Mutating a minibinder against an archaeal elongation factor Tu-type domain

The binder covered a surface of strands and loops on an archaeal elongation factor Tu-type domain-containing protein. The strands offered a small hydrophobic patch with an arginine beside it. One flanking loop carried a phenylalanine and another arginine, and the other was rich in acidic residues.

Target sequence: MVYPGRLLYLKDHTFRAKGPAIVGMRVVAGRVHIGQRIMKLDGTPVGQIKSLRTRDSEDVKQGVEGDELAVAVRGPTVGRHIEELDEFYVDVPESHAKRLKNIELDSKEQEILDELIKLHRKENHFWGR

Starting binder, 63 residues: DESEKFRLRFYSKEFLKFLASNPELQGKSPEEAVERFLSENNVEELARELREGLEELFRRYRQ

In silico complex, binder last:
Amino acid sequence: MVYPGRLLYLKDHTFRAKGPAIVGMRVVAGRVHIGQRIMKLDGTPVGQIKSLRTRDSEDVKQGVEGDELAVAVRGPTVGRHIEELDEFYVDVPESHAKRLKNIELDSKEQEILDELIKLHRKENHFWGR
Amino acid sequence: DESEKFRLRFYSKEFLKFLASNPELQGKSPEEAVERFLSENNVEELARELREGLEELFRRYRQ
């Protein structure tokens, strides 16, 4: 199950500009896991998370609210597609979004899910129904 | 600051991996080894202090 998550690209935390881009992010709400796709807050697709690494350079499979991680993302280039202080949503697949409606989420996770549904419905009116 | 510590820890681990994968670099100067690492990893700018930290790490690695 892919849960909602919101990430902040931290200032002065660019580790690699592309191939993949590796940047420091804080999980500001929800959670994040390797293999998930992220998008900008306006819904623009960004890329796929390939790895997460702690401040102690330990590889981890997920991050939770408050974590600060080096996030490797396949797809974007720093300075073209993403910049410091950009924020991102974990892009929850439609099938998971439908199932999450029946699961008790915390208020921050629910806010993210509501925004995801609104954003996706700009292109598909029935998304997540 | 905390961002410099995070970046140094990240680069140090990646640099040691890079050195292990490129044993021919053990005969090069610290500055050349670091420059090659930064170039191959698309690291465009690195504060002087961070670069010097990697150079020192290289010297210790060879010992």

All structures and binding outcomes described here were computed, and none was measured.

The starting binder met the target mainly through its first helix. Binder Phe6, Phe10 and Tyr11 gathered around target Phe15, while binder Arg9 and Glu14 formed salt bridges with target Asp56 and Arg53, respectively. Each trial was made on the baseline, meaning the best design up to that point, and was compared with it.

Trial 1. With lysine 13 to asparagine in place, the target was predicted to be engaged worse than by the baseline. Lys13, on the binder's first helix, had rested against target Ser57 and hydrogen-bonded to its backbone. The variant could not be placed reliably, so its contacts were unknown. A short, neutral amide probably suited this acidic loop less well than a long, positive side chain. Lysine stayed.

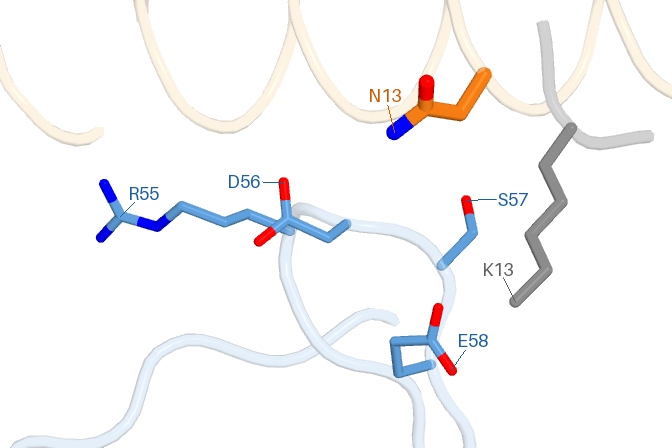
Lysine 13 to asparagine near target Arg55, Asp56, Ser57 and Glu58, with the old side chain gray, the new one orange and target residues blue. Here and below, any dashes link polar atoms that lie close in one sampled model; only those that persist from model to model count as bonds in the text.

Trial 2. Asparagine 42 to glutamate seemed not to matter for predicted binding. In a binder loop, Asn42 had only grazed target Arg16, whereas Glu42 formed a salt bridge with it. The new ion pair may have repaid little more than the cost of taking water away from both charges. The mutation was not kept.

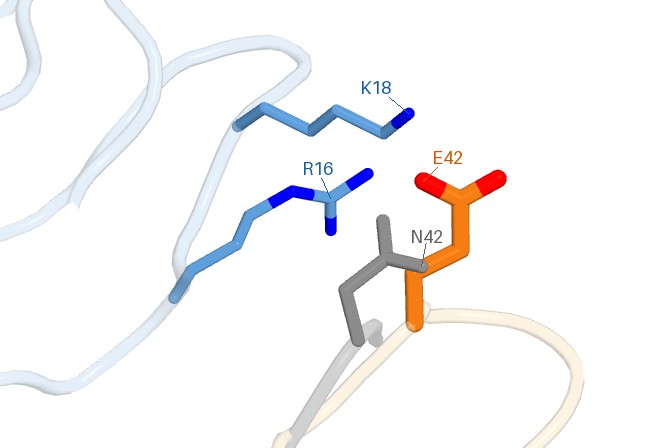
Asparagine 42 to glutamate, with target Arg16 and Lys18.

Trial 3. With glutamate 14 to glutamine installed, the design was predicted to be a far inferior binder. Glu14, on the first helix, had paired with target Arg53, and the variant had no dependable pose. Glutamine has nearly the same shape without the charge, which pointed to the salt bridge as the important feature. Glutamate was retained.

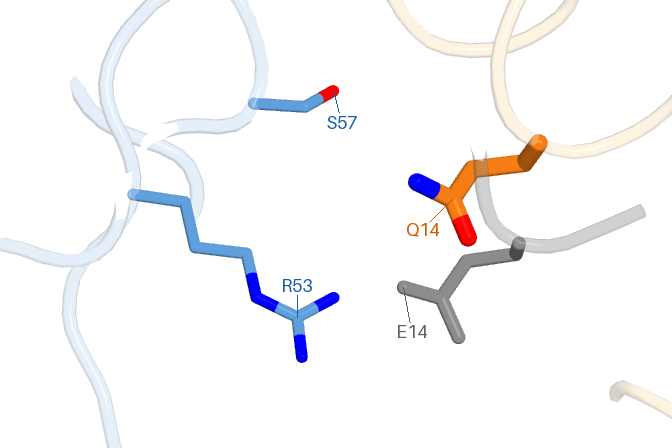
Glutamate 14 to glutamine, with target Arg53 and Ser57.

Trial 4. The binder bearing asparagine 41 to glutamine was modelled to engage the target far more tightly than the baseline did. Asn41, in the third helix, had scarcely reached target Arg16, but Gln41 hydrogen-bonded to it through its own backbone. Elsewhere, binder Ser3 gained hydrogen bonds to the side chain and backbone of target Asp12, and binder Arg7 gained one to that backbone. Binder Glu2 lost its backbone bond to target Arg55. The extra methylene may have helped the whole binder settle differently. This design became the baseline.

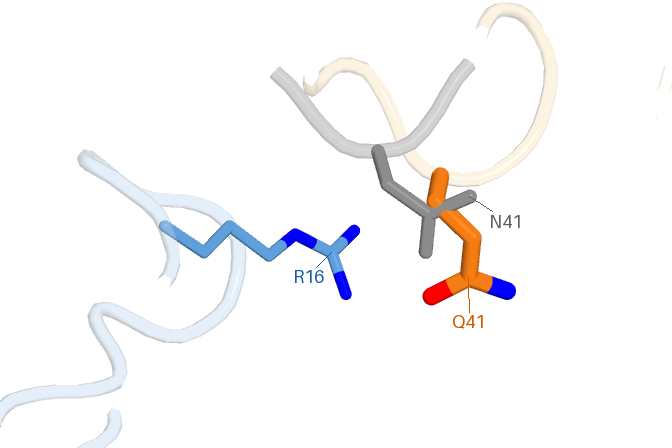
Asparagine 41 to glutamine, with target Arg16.

Trial 5. With serine 3 to valine and leucine 16 to proline in place, predicted engagement was far worse than the baseline's. Binder Val3 still lay against target Asp12 and His13 but lacked serine's hydrogen bonds. Binder position 16 had no lasting target contact before or after, although proline there could have distorted the first helix. Binder Gln41 and Asn42 picked up contacts with target Ala17, while binder Arg9 lost a bond to target Ser57 and binder Val43 came away from target Arg16. The two effects could not be separated, and both mutations were dropped.

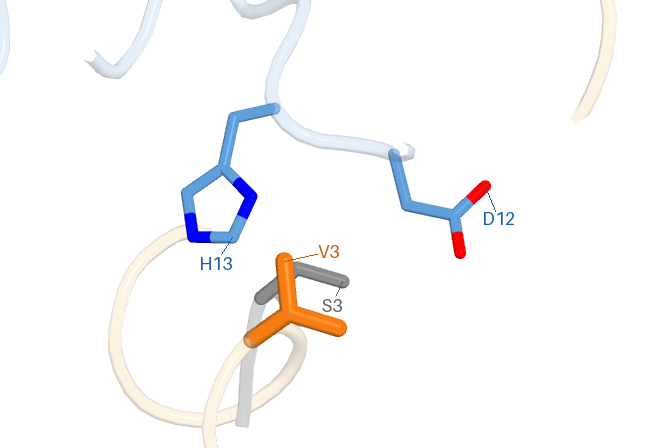
Serine 3 to valine, with target Asp12 and His13.

Trial 6. Glutamine 41 to histidine with leucine 46 to isoleucine seemed to hurt predicted binding severely. Binder Gln41 had bonded to target Arg16, and Leu46, in the binder's fourth helix, had brushed target Phe15. No trustworthy complex emerged. Either the stiffer ring at 41 or the beta-branched side chain at 46 could have disturbed the fit, and neither was kept.

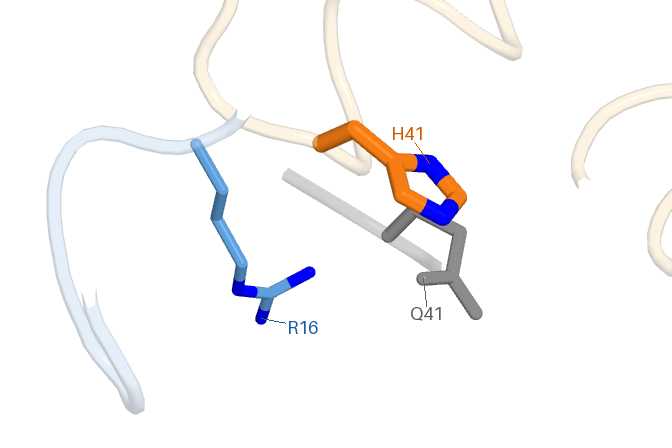
Glutamine 41 to histidine, with target Arg16.

Trial 7. With phenylalanine 6 to methionine and arginine 7 to valine installed, a much poorer binder was predicted. Binder Phe6 had nestled among target His13, Phe15, Thr54, Arg55, Leu69 and Ala70. Binder Arg7 had leaned on target Phe15 and bonded to the backbone of target Asp12. The variant's placement was uncertain. Losing the flat ring, the long hydrogen-bond donor or both may have loosened this end of the helix. The baseline stood.

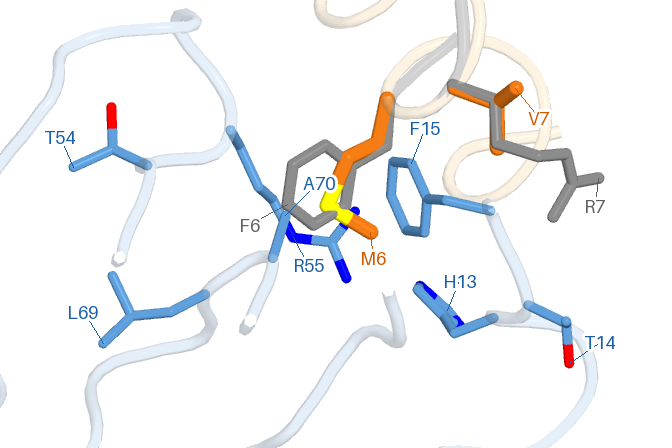
Phenylalanine 6 to methionine and arginine 7 to valine, laid onto the earlier design's pose, with target residues including His13, Phe15, Arg55 and Leu69.

Trial 8. The binder bearing phenylalanine 6 to tryptophan and glutamine 41 to methionine was computed to hold the target far less tightly than the baseline did. Binder Trp6 occupied much the same site, gaining target Glu68 and losing Thr54, and binder Met41 kept the backbone bond to target Arg16. However, binder Ser3 and Arg7 lost their hydrogen bonds to target Asp12. The larger ring may have shifted the helix, or removing glutamine may have undone the arrangement that arrived with it. Both mutations were discarded.

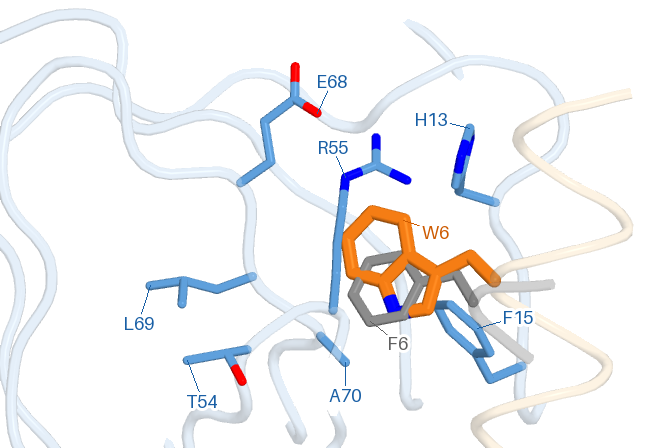
Phenylalanine 6 to tryptophan, with target His13, Phe15, Thr54, Arg55, Glu68, Leu69 and Ala70.

Trial 9. With glutamate 14 to tyrosine in place, the target was expected to be engaged far worse than by the baseline. The carboxylate that had paired with target Arg53 was gone, and no convincing pose was found. Aromatic rings can stack against arginine, but that apparently did not replace the charge pair here. Glutamate stayed.

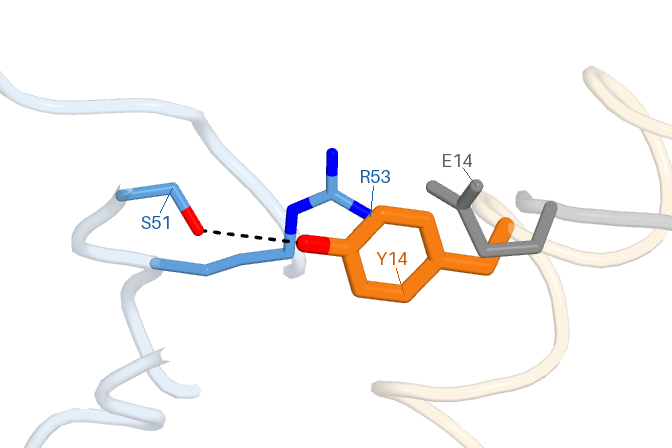
Glutamate 14 to tyrosine, with target Ser51 and Arg53.

Trial 10. Glutamine 41 to glycine appeared to do great harm to predicted binding. The bond to target Arg16 had used the binder's backbone, which glycine retains, yet the variant could not be positioned with confidence. Glycine's flexibility may have unsettled the third helix, or the glutamine side chain may itself have supported the contact. The mutation was rejected.

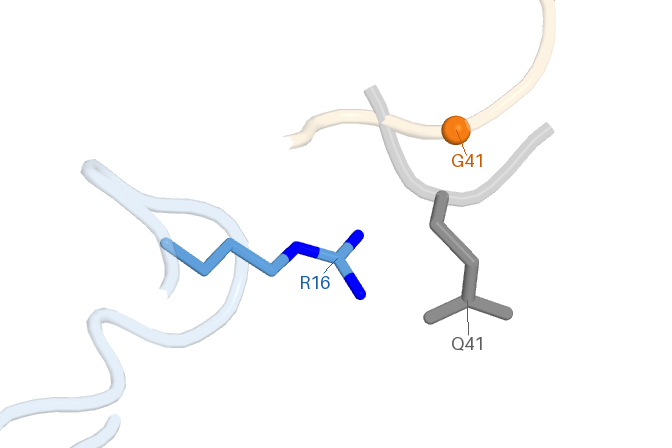
Glutamine 41 to glycine, with target Arg16.

Trial 11. With glutamate 14 to isoleucine installed, the design was modelled as a far weaker binder. Isoleucine offered target Arg53 neither a charge nor a hydrogen-bond acceptor, and the bound arrangement was unresolved. An amide, an aromatic and an aliphatic replacement had now fared alike, suggesting that the position needed its negative charge. The baseline was unchanged.

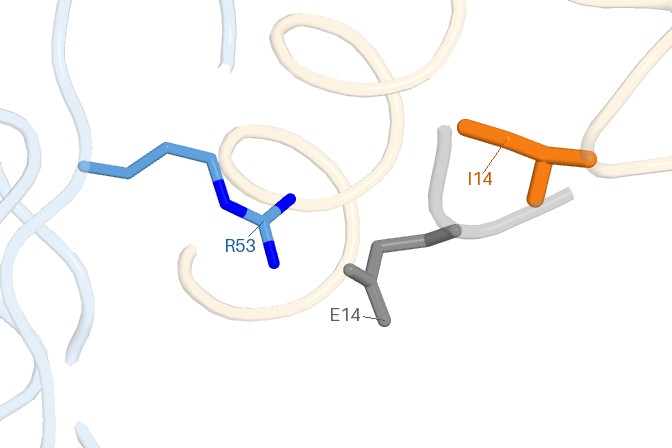
Glutamate 14 to isoleucine, laid onto the earlier design's pose, with target Arg53.

Trial 12. The binder bearing tyrosine 11 to phenylalanine and leucine 46 to proline was predicted to engage the target less tightly than the baseline did. Binder Phe11 still pressed against target Phe15 but could not make tyrosine's hydrogen bond to that residue's backbone. Binder Pro46 gave up leucine's faint contact with the same residue, and binder Val43 left target Arg16. The missing hydroxyl and a proline in the fourth helix were both plausible causes. Neither mutation was carried forward.

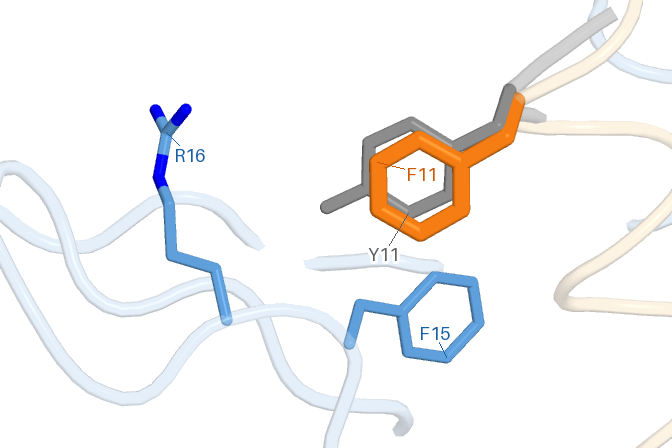
Tyrosine 11 to phenylalanine, with target Phe15 and Arg16.

Trial 13. With tyrosine 11 to phenylalanine alone in place, modelled engagement was worse than the baseline's. The ring again stayed on target Phe15 without the hydrogen bond, and binder Val43 again lost target Arg16. Closer packing of binder Leu46 against target Phe15 did not compensate. This isolated the hydroxyl, which probably served to pin the ring to the target loop. Tyrosine was retained.

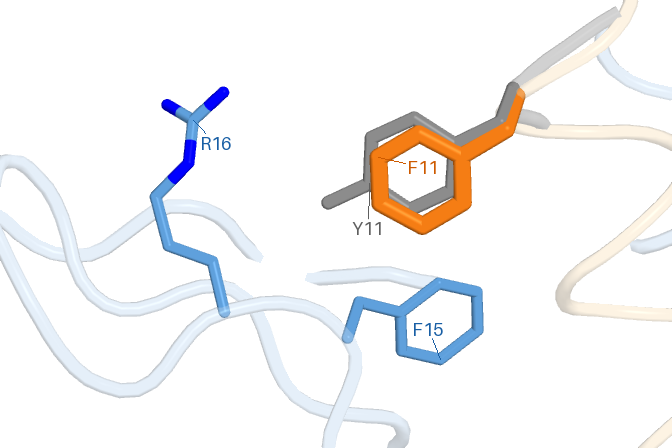
Tyrosine 11 to phenylalanine, beside target Phe15 and Arg16.

Trial 14. Tyrosine 11 to asparagine seemed to hurt computed binding greatly. No reliable pose was obtained. Asparagine can form hydrogen bonds, but it was probably too short to reach the backbone of target Phe15, and it had no ring to set against that side chain. The larger loss than with phenylalanine suggested that ring and hydroxyl both contributed. The mutation was dropped.

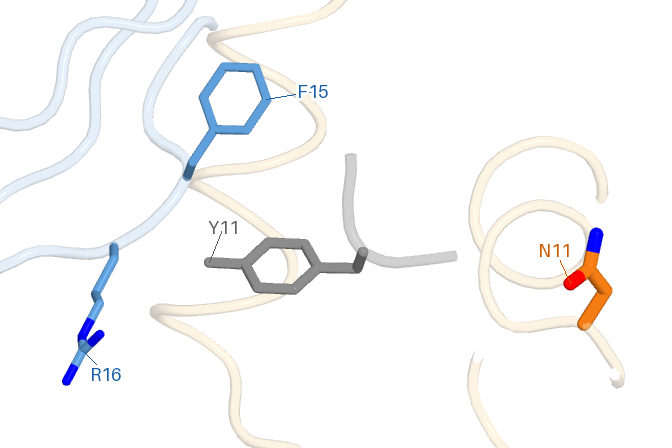
Tyrosine 11 to asparagine, laid onto the earlier design's pose, with target Phe15 and Arg16.

Trial 15. With tyrosine 11 to phenylalanine and lysine 13 to arginine installed, the prediction was for a far inferior binder. In the baseline, binder Lys13 had bonded to the backbone of target Ser57 and formed a salt bridge with target Asp59, while lying near the like charge of target Arg53. The variant's contacts could not be established. The loss exceeded that from removing the Tyr11 hydroxyl alone, so arginine's bulkier head may have fitted poorly, at least in this combination. Neither mutation was kept.

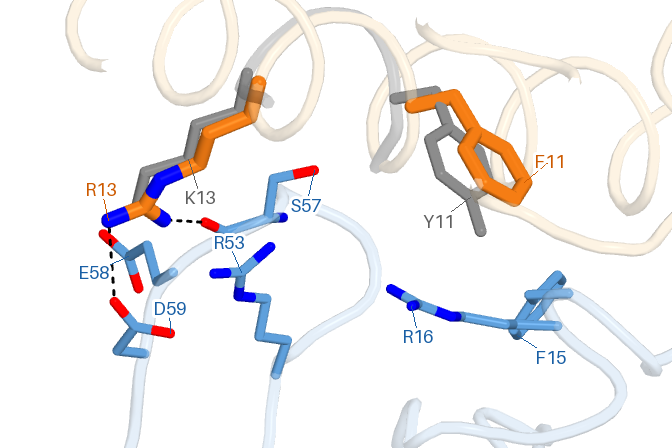
Lysine 13 to arginine and tyrosine 11 to phenylalanine, with target Phe15, Arg16, Arg53, Ser57, Glu58 and Asp59.

Trial 16. The binder bearing glutamate 2 to serine and phenylalanine 10 to tyrosine was predicted to engage the target more tightly than the baseline did. Ser2, in the binder's opening loop, only skimmed target Arg55, as glutamate had. Binder Tyr10 preserved the packing against target Phe15, Ile22, Arg53 and Ala70 and added a hydrogen bond to target Ser57, made through its own backbone and not the new hydroxyl. Binder Arg9 also gained a bond to the backbone of target Arg55. The helix may have sat more snugly against that loop, though neither mutation could be credited alone. Both entered the baseline.

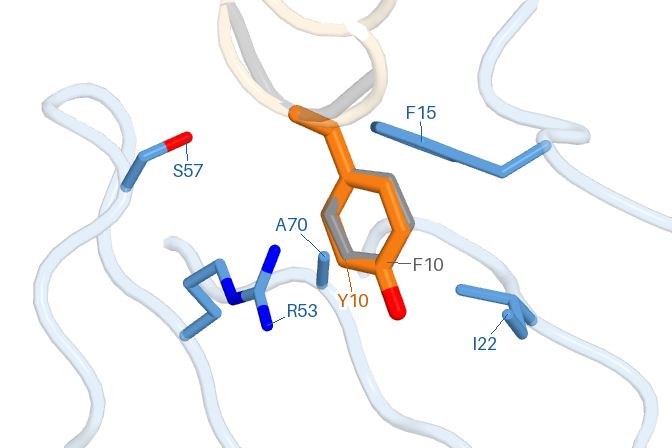
Phenylalanine 10 to tyrosine, with target Phe15, Ile22, Arg53, Ser57 and Ala70.

Trial 17. With tyrosine 11 to phenylalanine and serine 21 to arginine in place, the target was predicted to be engaged worse than by the new baseline. Position 21, farther along the first helix, made no persistent target contact in either form. Binder Phe11 lost the bond to the backbone of target Phe15, and binder Tyr10 lost its bond to target Ser57, although binder Leu46 gained packing against target Phe15. The result was consistent with the cost of the missing hydroxyl in trial 13. Both mutations were set aside.

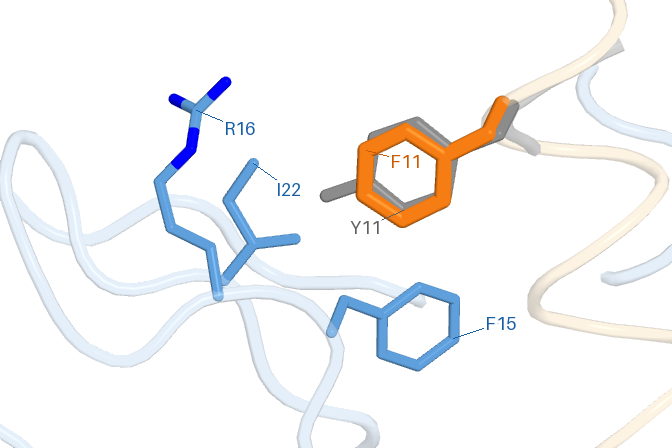
Tyrosine 11 to phenylalanine, with target Phe15, Arg16 and Ile22.

Trial 18. Serine 29 to threonine seemed to make little difference to modelled binding. This binder loop position had no stable contact with the target before or after, so the added methyl group presumably had nothing to improve or obstruct. Serine stayed.

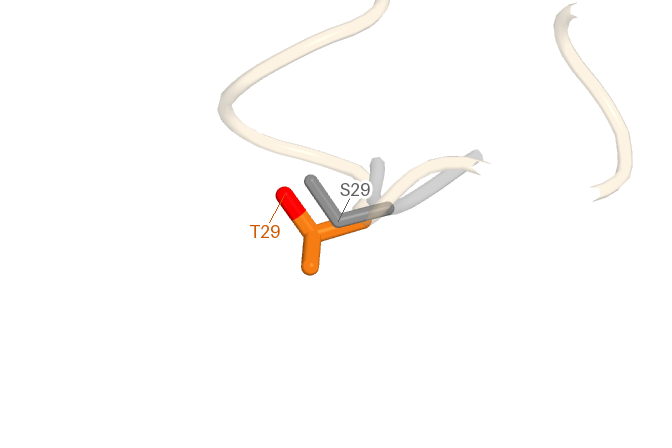
Serine 29 to threonine, with no target residue close enough to be drawn.

Trial 19. With serine 3 to alanine installed, the design was predicted to be a roughly equivalent binder. Binder Ala3 remained against target Asp12 and His13 without serine's hydrogen bonds, while binder Arg7 gained a bond to the backbone of target Thr14. The serine bonds thus appeared dispensable or replaceable, making proline or valine's branching the likelier cause of the loss in trial 5. The mutation was not adopted.

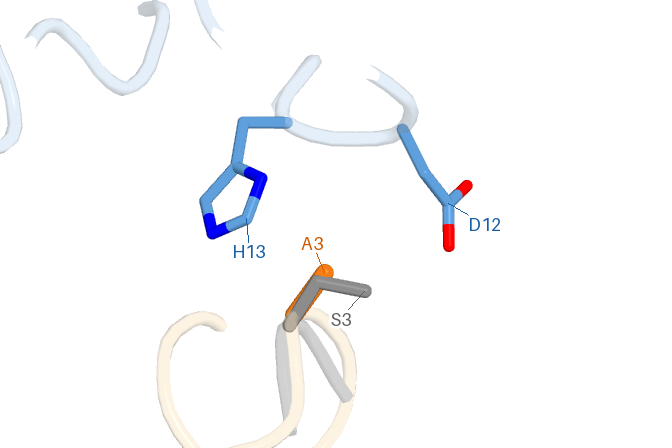
Serine 3 to alanine, with target Asp12 and His13.

The best design overall came from trial 16 and carried glutamate 2 to serine, phenylalanine 10 to tyrosine and asparagine 41 to glutamine. It was predicted to bind far better than the starting design, and its interface was modelled with confidence.

Final sequence: DSSEKFRLRYYSKEFLKFLASNPELQGKSPEEAVERFLSEQNVEELARELREGLEELFRRYRQ

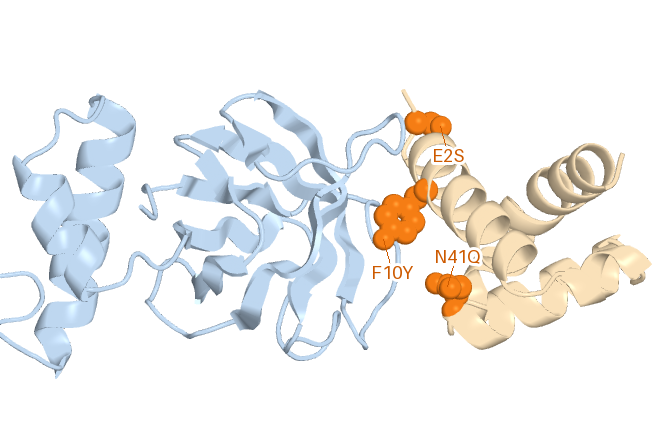
The whole final complex, with the target pale blue, the binder pale orange and the side chains that differ from the start as orange spheres.

The predictions favored a first helix that surrounded target Phe15 with aromatic rings: phenylalanine at binder position 6, tyrosine at 10 (tested only alongside serine at 2), and tyrosine at 11, whose hydroxyl reached the target backbone. Beside these, they favored a negative charge at binder position 14 for target Arg53, and lysine at 13 for target Ser57 and Asp59. Binder Arg7 and Arg9 bonded to the backbones of the flanking target loops, though neither was tested alone. Outside that helix, glutamine was preferred at binder position 41. In the final model it held target Arg16 through both backbone and side chain, with binder Val43 packed alongside. A small residue, serine or alanine, sufficed at binder position 3.

The predictions argued against neutralizing binder Glu14, removing the hydroxyl or ring of Tyr11, shortening Lys13 to asparagine, or placing glycine at 41. Helix prolines and replacements for binder Phe6 also fared poorly, although only ever tried with a second mutation. An added salt bridge from binder position 42 brought no predicted gain.